# Side-Chain Choices for a Minibinder Against a Bacterial Acyl Dehydratase

A histidine flanked by an aspartate and a glutamine marks a helix at the binding site of our target, a bacterial acyl dehydratase. The starting minibinder has 80 residues, including three helices and a short strand. All structures and binding outcomes here come from computation, not measurement.

Target sequence: MTTATANREFRTGDALPGFTRSCDEIQLFLYNAVLYNAHRIHFDYPYATEVEGYPGLVVAGPLLGDWLHQCVEEWLDGDGDLERISYSNRGAAYVGDALHVGGEVTAVDEAAGTAALTLWVRNDAGDTLVPGEATVRLGAGGAP

Starting binder: MSEEELKLAKAAVKYIYDDAVKVYSDDDDDDDDDDDDDEDDEVVVDFSDDPRVRRRYRIFNRFVRDPDDLFELVVYIFFQ

The two are predicted to dock like this:
Amino acid sequence: MTTATANREFRTGDALPGFTRSCDEIQLFLYNAVLYNAHRIHFDYPYATEVEGYPGLVVAGPLLGDWLHQCVEEWLDGDGDLERISYSNRGAAYVGDALHVGGEVTAVDEAAGTAALTLWVRNDAGDTLVPGEATVRLGAGGAP
Amino acid sequence: MSEEELKLAKAAVKYIYDDAVKVYSDDDDDDDDDDDDDEDDEVVVDFSDDPRVRRRYRIFNRFVRDPDDLFELVVYIFFQ
């Protein structure tokens, strides 16, 4: 029944469109400046590689979380509200990596008008570097 | 971007910064290859308690999406 002005239906298993993105040194520096995050692995290549042993500069975990948030917001397209998002940093991503941001609907509560999502950031090797979850509400107020 | 949007984006930094600092400050520790520590540092943002948090975070993410806007936010934070 469509007595409300809802523009959208959810189904378990629906995939979010997602996107592929990489982070460069400039974006990473500016992002961490905003956060007052001075950890040298994010901007100091000799430190990251020679002292910490990484293959390059490490992408900030919160930036990847922001990409998960953007992935959900793009999927909602103003037709609902993100109520909760969570994620964990399980593996490092590096400047220049092609990072695949996506998700899918894992549960729908039609009575409440909500859906649960699983989210991820994956590298080209297929590793899930950032697993996440979200809850969204449809029709609660699509305007920003 | 308006000054009001810059203020709101700056306000959102608090929610992100507190969680980010916890995670990476503990990574100065000698256990960088311990996967279980990352689960203890799960980031959670819950918008249901305060609708202003959602709007602030959404505006912040607009700045993050566009490098020129991100640079403008940096200038605002450090020079305004």

Each candidate makes substitutions in the best design so far and is compared with it.

## 1. F47W+F60K

With F47W+F60K, the modelled interface deteriorates. Binder loop residue Trp47 keeps phenylalanine's contacts and adds the target's Arg84 and Ile85. On helix 2, Lys60 trades packing against the target's Tyr31 and Val34 for Leu35 and a salt bridge to Asp66. Losing aromatic packing may outweigh these gains, and the starting design stays.

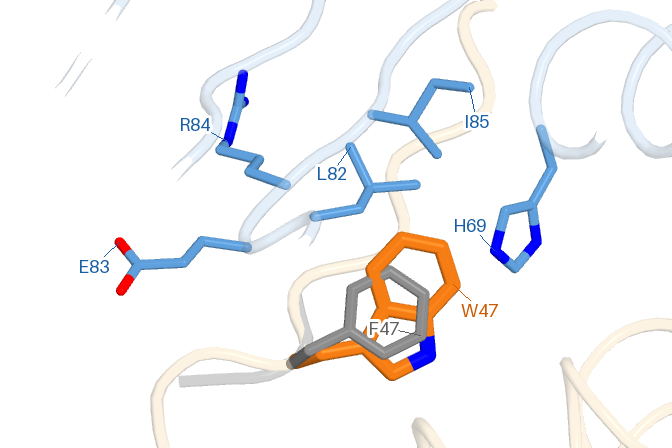
F47W near the target's His69 and Leu82 through Ile85, with the old side chain gray, the new one orange and target residues blue. These views use one predicted model apiece and draw its polar contacts as dashes; only those that persist from model to model count as bonds in the text.

## 2. A20L+R58H

A20L+R58H is predicted to be neutral and is not kept. On binder helix 1, Leu20 touches the target's Pro62 just as alanine does. His58, on helix 2, replaces a salt bridge to the target's Glu73 with a hydrogen bond and leaves Pro144. A polar contact may suffice here.

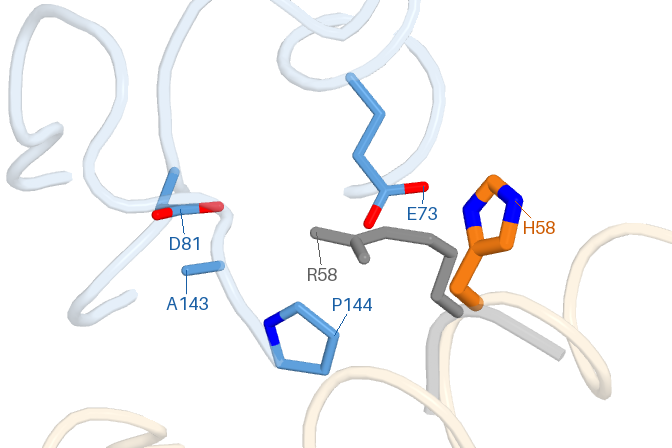
R58H with the target's Glu73, Asp81 and Pro144.

## 3. D38S+L70E

Predicted affinity is much lower for D38S+L70E, which is dropped. The binder cannot be placed with confidence, so its new contacts are unknown. Its Asp38 has no stable partner to lose, but Leu70, on helix 3, normally rests on the target's Leu30 and Tyr31. A charge on that hydrophobic patch is the likelier problem.

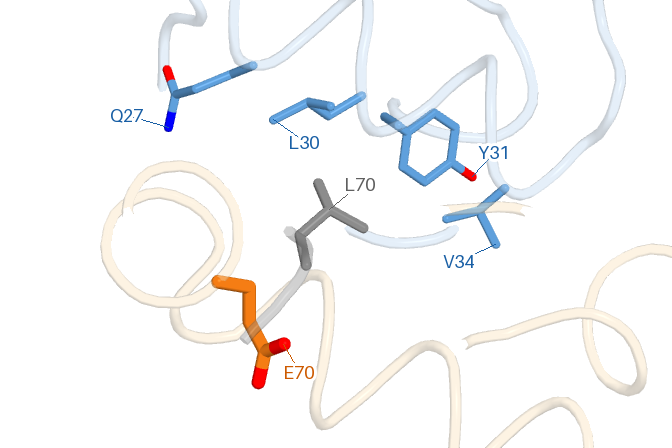
L70E with the target's Gln27, Leu30, Tyr31 and Val34.

## 4. Y17M+E39Y

Y17M+E39Y leaves predicted affinity about the same. Binder Met17, on helix 1, settles against the target's Leu35 and Tyr36, which tyrosine only grazes. Loop position 39 makes no lasting contact with either side chain. The closer packing brings no evident gain, so the starting design stays.

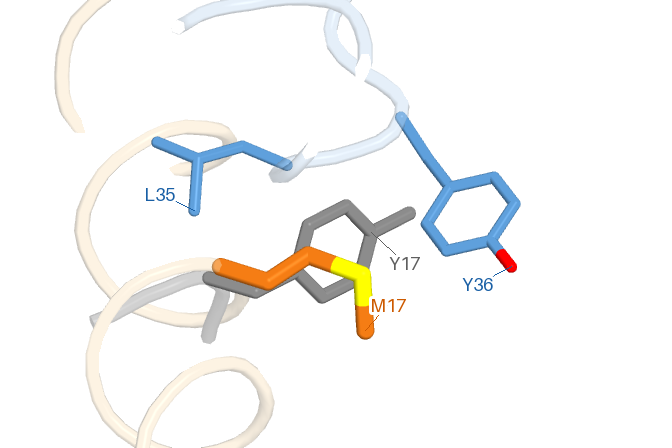
Y17M beside the target's Leu35 and Tyr36.

## 5. N61L+V74L

The modelled interface improves with N61L+V74L. On binder helix 2, Leu61 gives up asparagine's hydrogen bond to the target's His69 but packs against Asp66, His69 and Gln70, with a backbone hydrogen bond to Gln70. Even polar residues offer carbon surfaces for leucine to cover.

On helix 3, Leu74 keeps the target's Ala33 and exchanges Leu30 for Val34. Binder Arg54 also gains salt bridges to the target's Glu73 and Asp81. Either substitution could contribute, and both are carried forward.

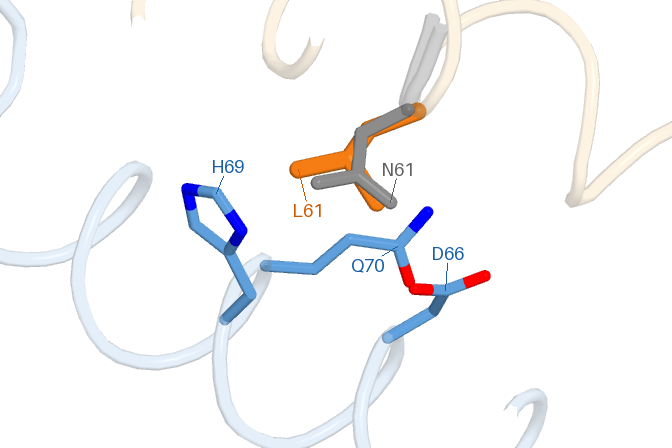
N61L with the target's Asp66, His69 and Gln70.

## 6. V45F+R65E

Predicted affinity is higher for V45F+R65E. Binder loop residue Arg65 sits near the target's Arg21, like charge against like, and Glu65 turns that repulsion into a salt bridge. In the binder's strand, Phe45 retains valine's backbone hydrogen bond and packing with the target's Ile85. The charge reversal is the clearer explanation, though it is not isolated. This becomes the best design so far.

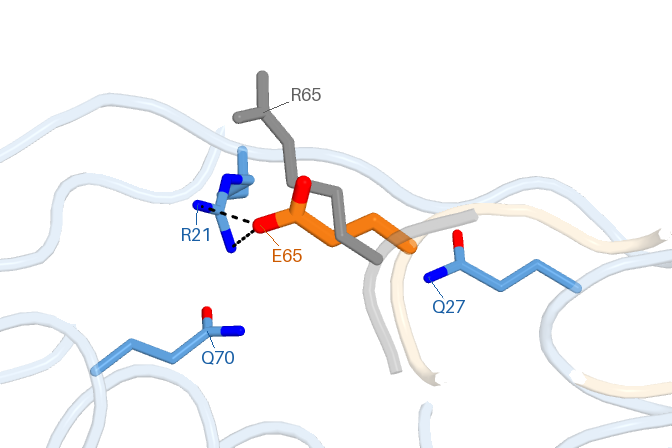
R65E with the target's Arg21, Gln27 and Gln70.

## 7. A20M+V64I

A20M+V64I makes no appreciable difference to the modelled interface and is set aside. Binder Met20 adds the target's Asn37 to its Pro62 contact. On helix 2, Ile64 keeps the target's Gln27 and Tyr31 while trading Leu63 for Asp66 and Gln70. Both positions seem to tolerate modest growth.

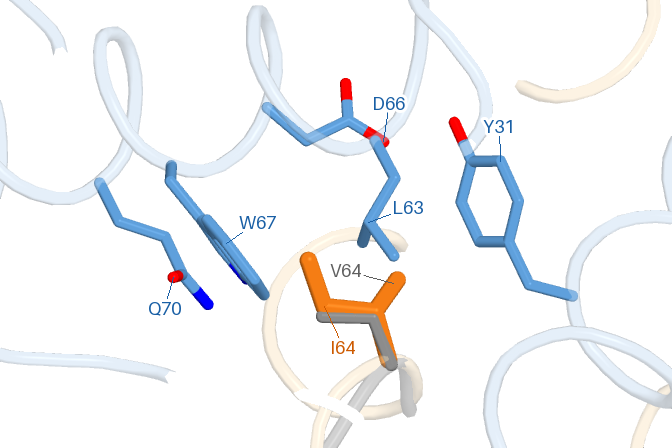
V64I with the target's Tyr31, Leu63, Asp66 and Gln70.

## 8. V21L+R54Q

For V21L+R54Q, predicted affinity is essentially unchanged, and neither substitution is kept. Binder Leu21, on helix 1, matches valine's contacts with the target's Leu35, Asn37 and Pro62. On helix 2, Gln54 loses the salt bridges to the target's Glu73 and Asp81 but hydrogen-bonds to Leu82's backbone, suggesting those bridges are replaceable.

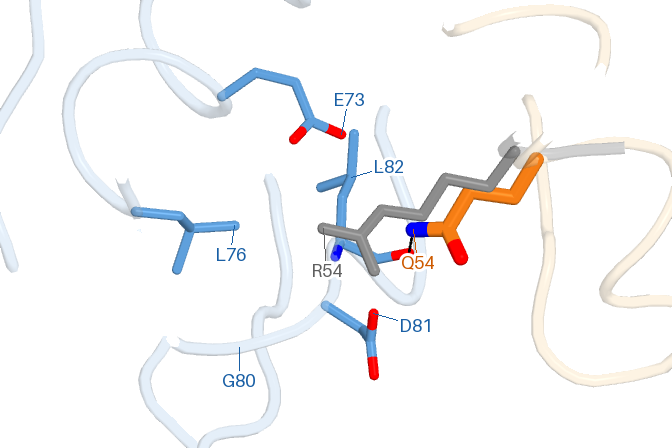
R54Q near the target's Glu73, Asp81 and Leu82.

## 9. I16P+L61Y

I16P+L61Y is predicted to be strongly deleterious and is discarded. Binder Pro16 loses isoleucine's contact with the target's Leu35 and may distort helix 1. Tyr61 loses the packing on the target's Asp66 and the backbone bond to Gln70, while binder Tyr57 lets go of Asp66 and His69. The bulky ring may displace its neighbour.

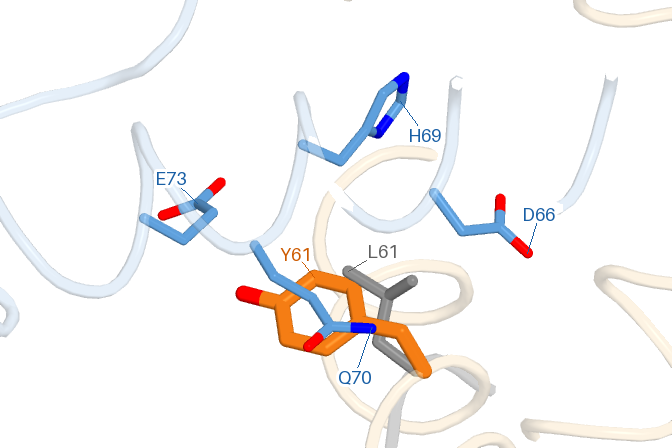
L61Y with the target's Asp66, His69, Gln70 and Glu73.

## 10. E65W+L73M

The modelled interface deteriorates with E65W+L73M, so the best design so far stands. Binder Trp65 spreads across the target's Phe19, Arg21, Trp67 and Gln70 but forfeits the salt bridge. Met73, on helix 3, touches the target's Val34 as leucine does. Broader packing apparently cannot replace the charge pair.

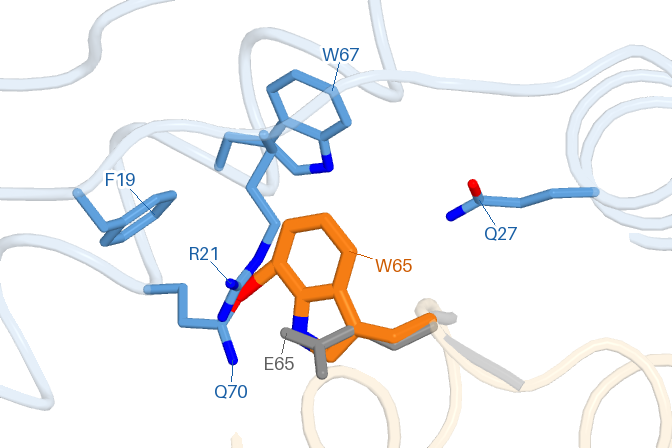
E65W with the target's Phe19, Arg21, Trp67 and Gln70.

## 11. D41G+L61F

Predicted affinity is lower with D41G+L61F, which is not kept. Binder loop position 41 only skims the target either way. Phe61 keeps leucine's packing partners but loses the backbone bond to the target's Gln70, and binder Tyr57 again loses its bond to Asp66. Shape seems to matter alongside hydrophobicity.

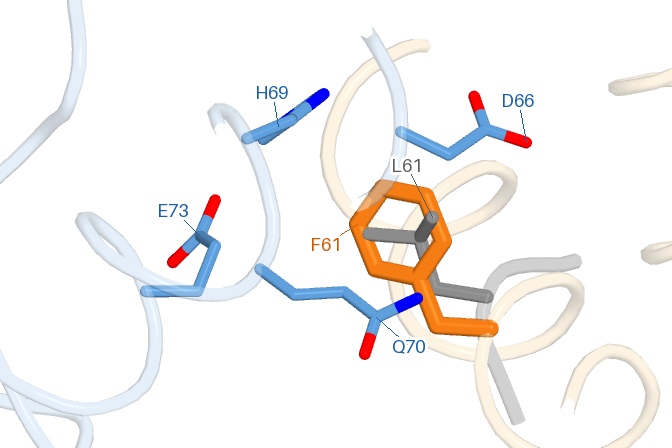
L61F with the target's Asp66, His69, Gln70 and Glu73.

## 12. V64W+F78Y

V64W+F78Y makes the modelled interface deteriorate sharply and is dropped. Binder Trp64 has the same partners as the tolerated isoleucine, but Glu65 no longer packs on the target's Arg21, and Pro67 leaves Ile26. On helix 3, Tyr78 adds a hydrogen bond to the backbone of the target's Ala33. Crowding by tryptophan is plausible, though unproven.

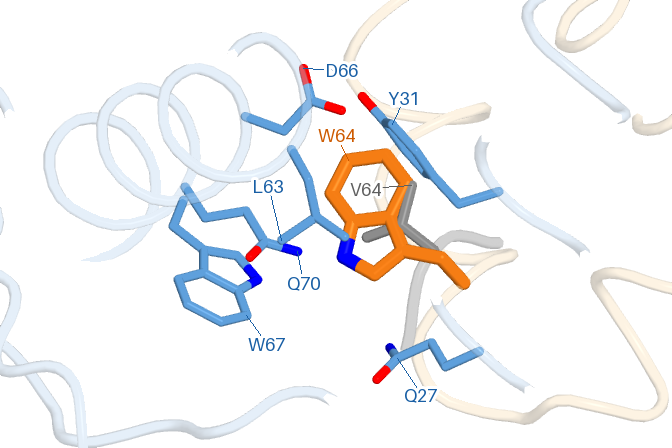
V64W with the target's Gln27, Tyr31, Asp66 and Gln70.

## 13. D41E+L61A

D41E+L61A is predicted to be highly deleterious and is not carried forward. Binder Glu41 stays peripheral, like aspartate. Ala61 only brushes the target's Gln70 and no longer covers Asp66 or His69, so it probably leaves a gap where leucine fits.

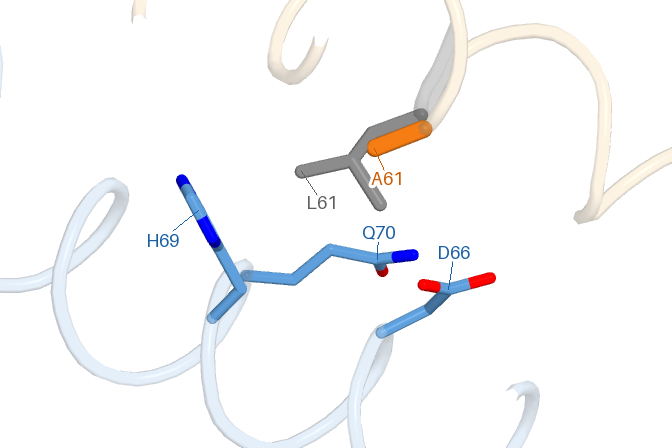
L61A with the target's Asp66, His69 and Gln70.

## 14. V13S+L73H

With V13S+L73H, predicted affinity is far lower, and the pair is discarded. On binder helix 1, Ser13 loses valine's contact with the target's Tyr36, which binder Phe78 also leaves. His73 still meets the target's Val34. Both substitutions bring polar groups to a hydrophobic surface, which may explain the loss.

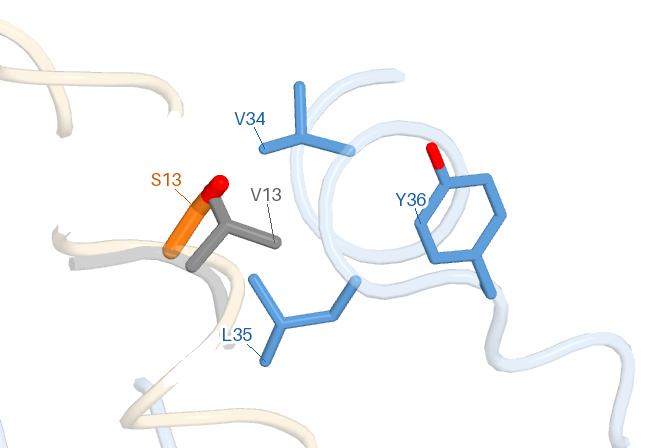
V13S near the target's Val34, Leu35 and Tyr36.

## 15. Y17E+L70H

The modelled interface deteriorates greatly for Y17E+L70H, which is set aside. Binder Glu17 puts a charge against the target's Leu35 and Tyr36. His70 keeps the target's Leu30 and Tyr31 and bonds to Tyr31's backbone, but binder residues 64, 65 and 67 lose packing. The new bond probably cannot repay burying polar groups.

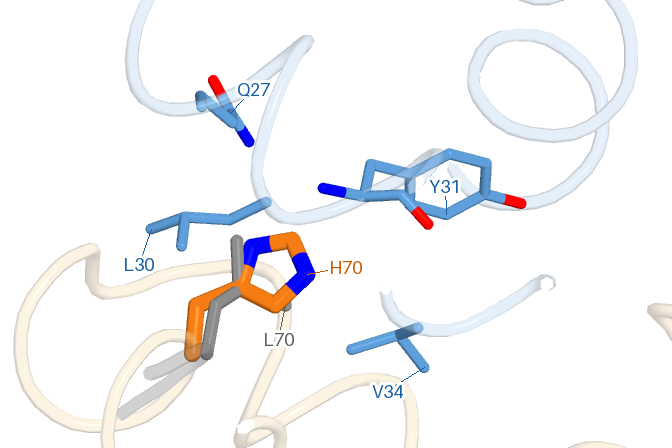
L70H with the target's Gln27, Leu30, Tyr31 and Val34.

## 16. E65Y+L74I

E65Y+L74I is predicted to be deleterious and is not kept. Binder Tyr65 hydrogen-bonds to the target's Arg21 and Gln70 but, like tryptophan, cannot form the salt bridge. Ile74 adds the target's Leu30 as binder Phe71 loses it. The missing negative charge is again a likely cause.

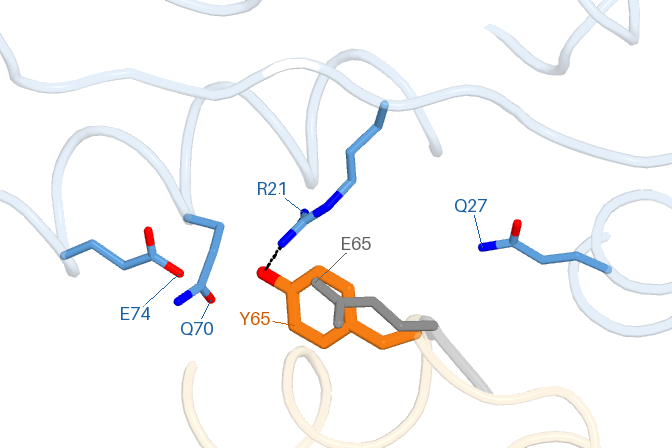
E65Y with the target's Arg21, Gln27, Gln70 and Glu74.

## 17. V43W+L70V

V43W+L70V gives much lower predicted affinity and is dropped. In the binder's strand, Trp43 keeps its backbone pairing with the target's Tyr87 and adds Pro62. The shorter Val70 holds the target's Leu30 but loses Gln27 and Tyr31, suggesting that this position needs reach as well as hydrophobicity.

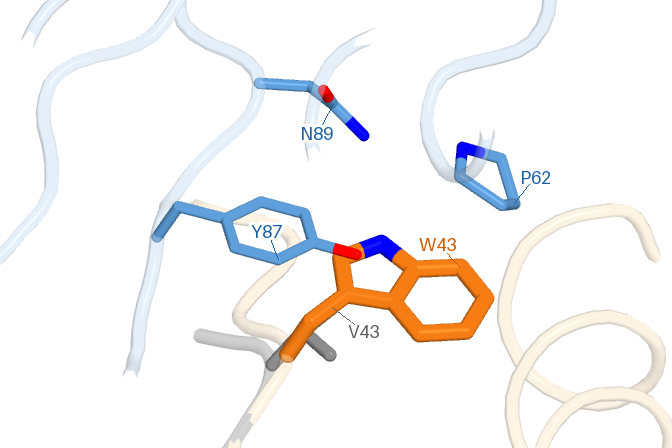
V43W with the target's Pro62, Tyr87 and Asn89.

## 18. F45I+L61N

Predicted affinity is lower for F45I+L61N, so the best design so far remains. Binder Ile45 preserves the contacts with the target's Ile85. Asn61 regains its hydrogen bond to the target's His69 but loses packing on Asp66 and His69, and binder Arg54 loses its bridge to Glu73. This partial reversal supports a role for leucine in candidate 5.

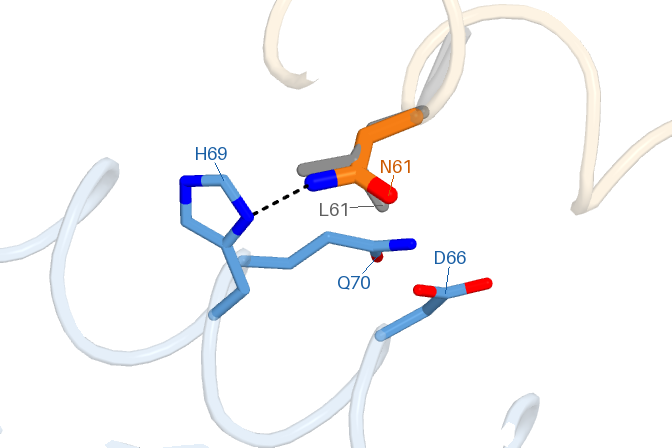
L61N with the target's Asp66, His69 and Gln70.

## 19. Y17F+F45D

With Y17F+F45D, the modelled interface deteriorates, and neither substitution is kept. Binder Phe17 still rests on the target's Tyr36. Asp45 keeps the backbone bond to the target's Ile85 but no longer packs against it, which suggests that strand pairing benefits from hydrophobic support.

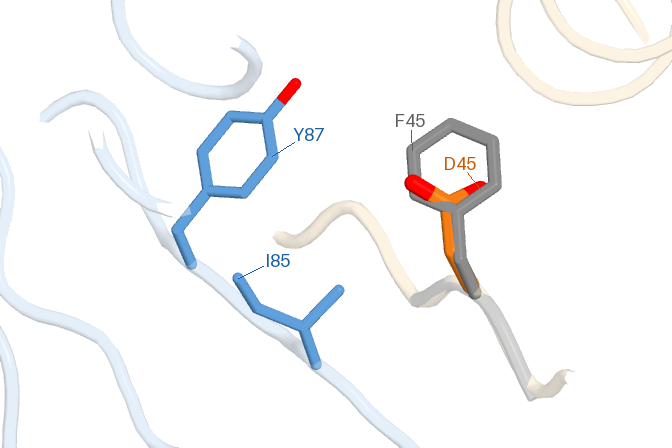
F45D beside the target's Ile85 and Tyr87.

## What this target wants from a binder

The best design overall is candidate 6, carrying V45F+N61L+R65E+V74L. Its predicted affinity is much higher than the start's, and its interface is modelled with confidence.

Final binder: MSEEELKLAKAAVKYIYDDAVKVYSDDDDDDDDDDDDDEDDEVVFDFSDDPRVRRRYRIFLRFVEDPDDLFELLVYIFFQ

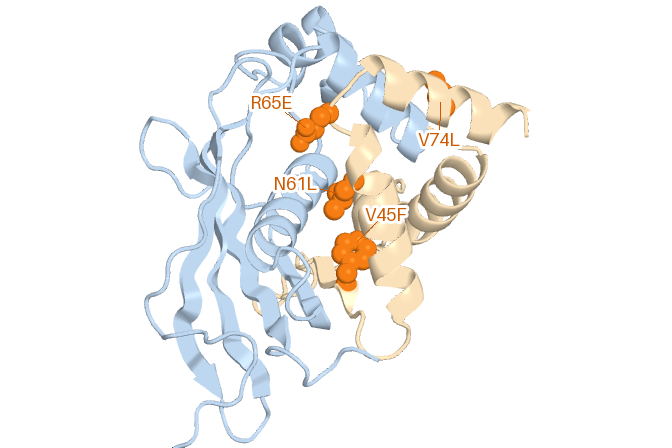
The final complex, with the target pale blue, the binder pale orange and side chains that differ from the start as orange spheres.

Since substitutions come in pairs, preferences at single positions are inferences. The predictions favor leucine at binder position 61, against the target's Asp66, His69 and Gln70, and a negative charge at 65, facing Arg21. They also favor leucine at 70, on the target's Leu30 and Tyr31, with hydrophobic residues at 13, 16, 60, 73 and 74 along the surface from Tyr31 to Tyr36. Binder residues 43, 45 and 47 pair through their backbones with the target's Tyr87, Ile85 and Glu83, and a hydrophobic side chain appears to suit 45.

Binder positions 20, 21, 54 and 58 tolerate the alternatives tried. The predictions argue against polar groups on the hydrophobic surface, smaller side chains at 61 or 70, aromatic rings at 61, 64 or 65, and proline within helix 1. Extra contacts alone do not ensure higher predicted affinity.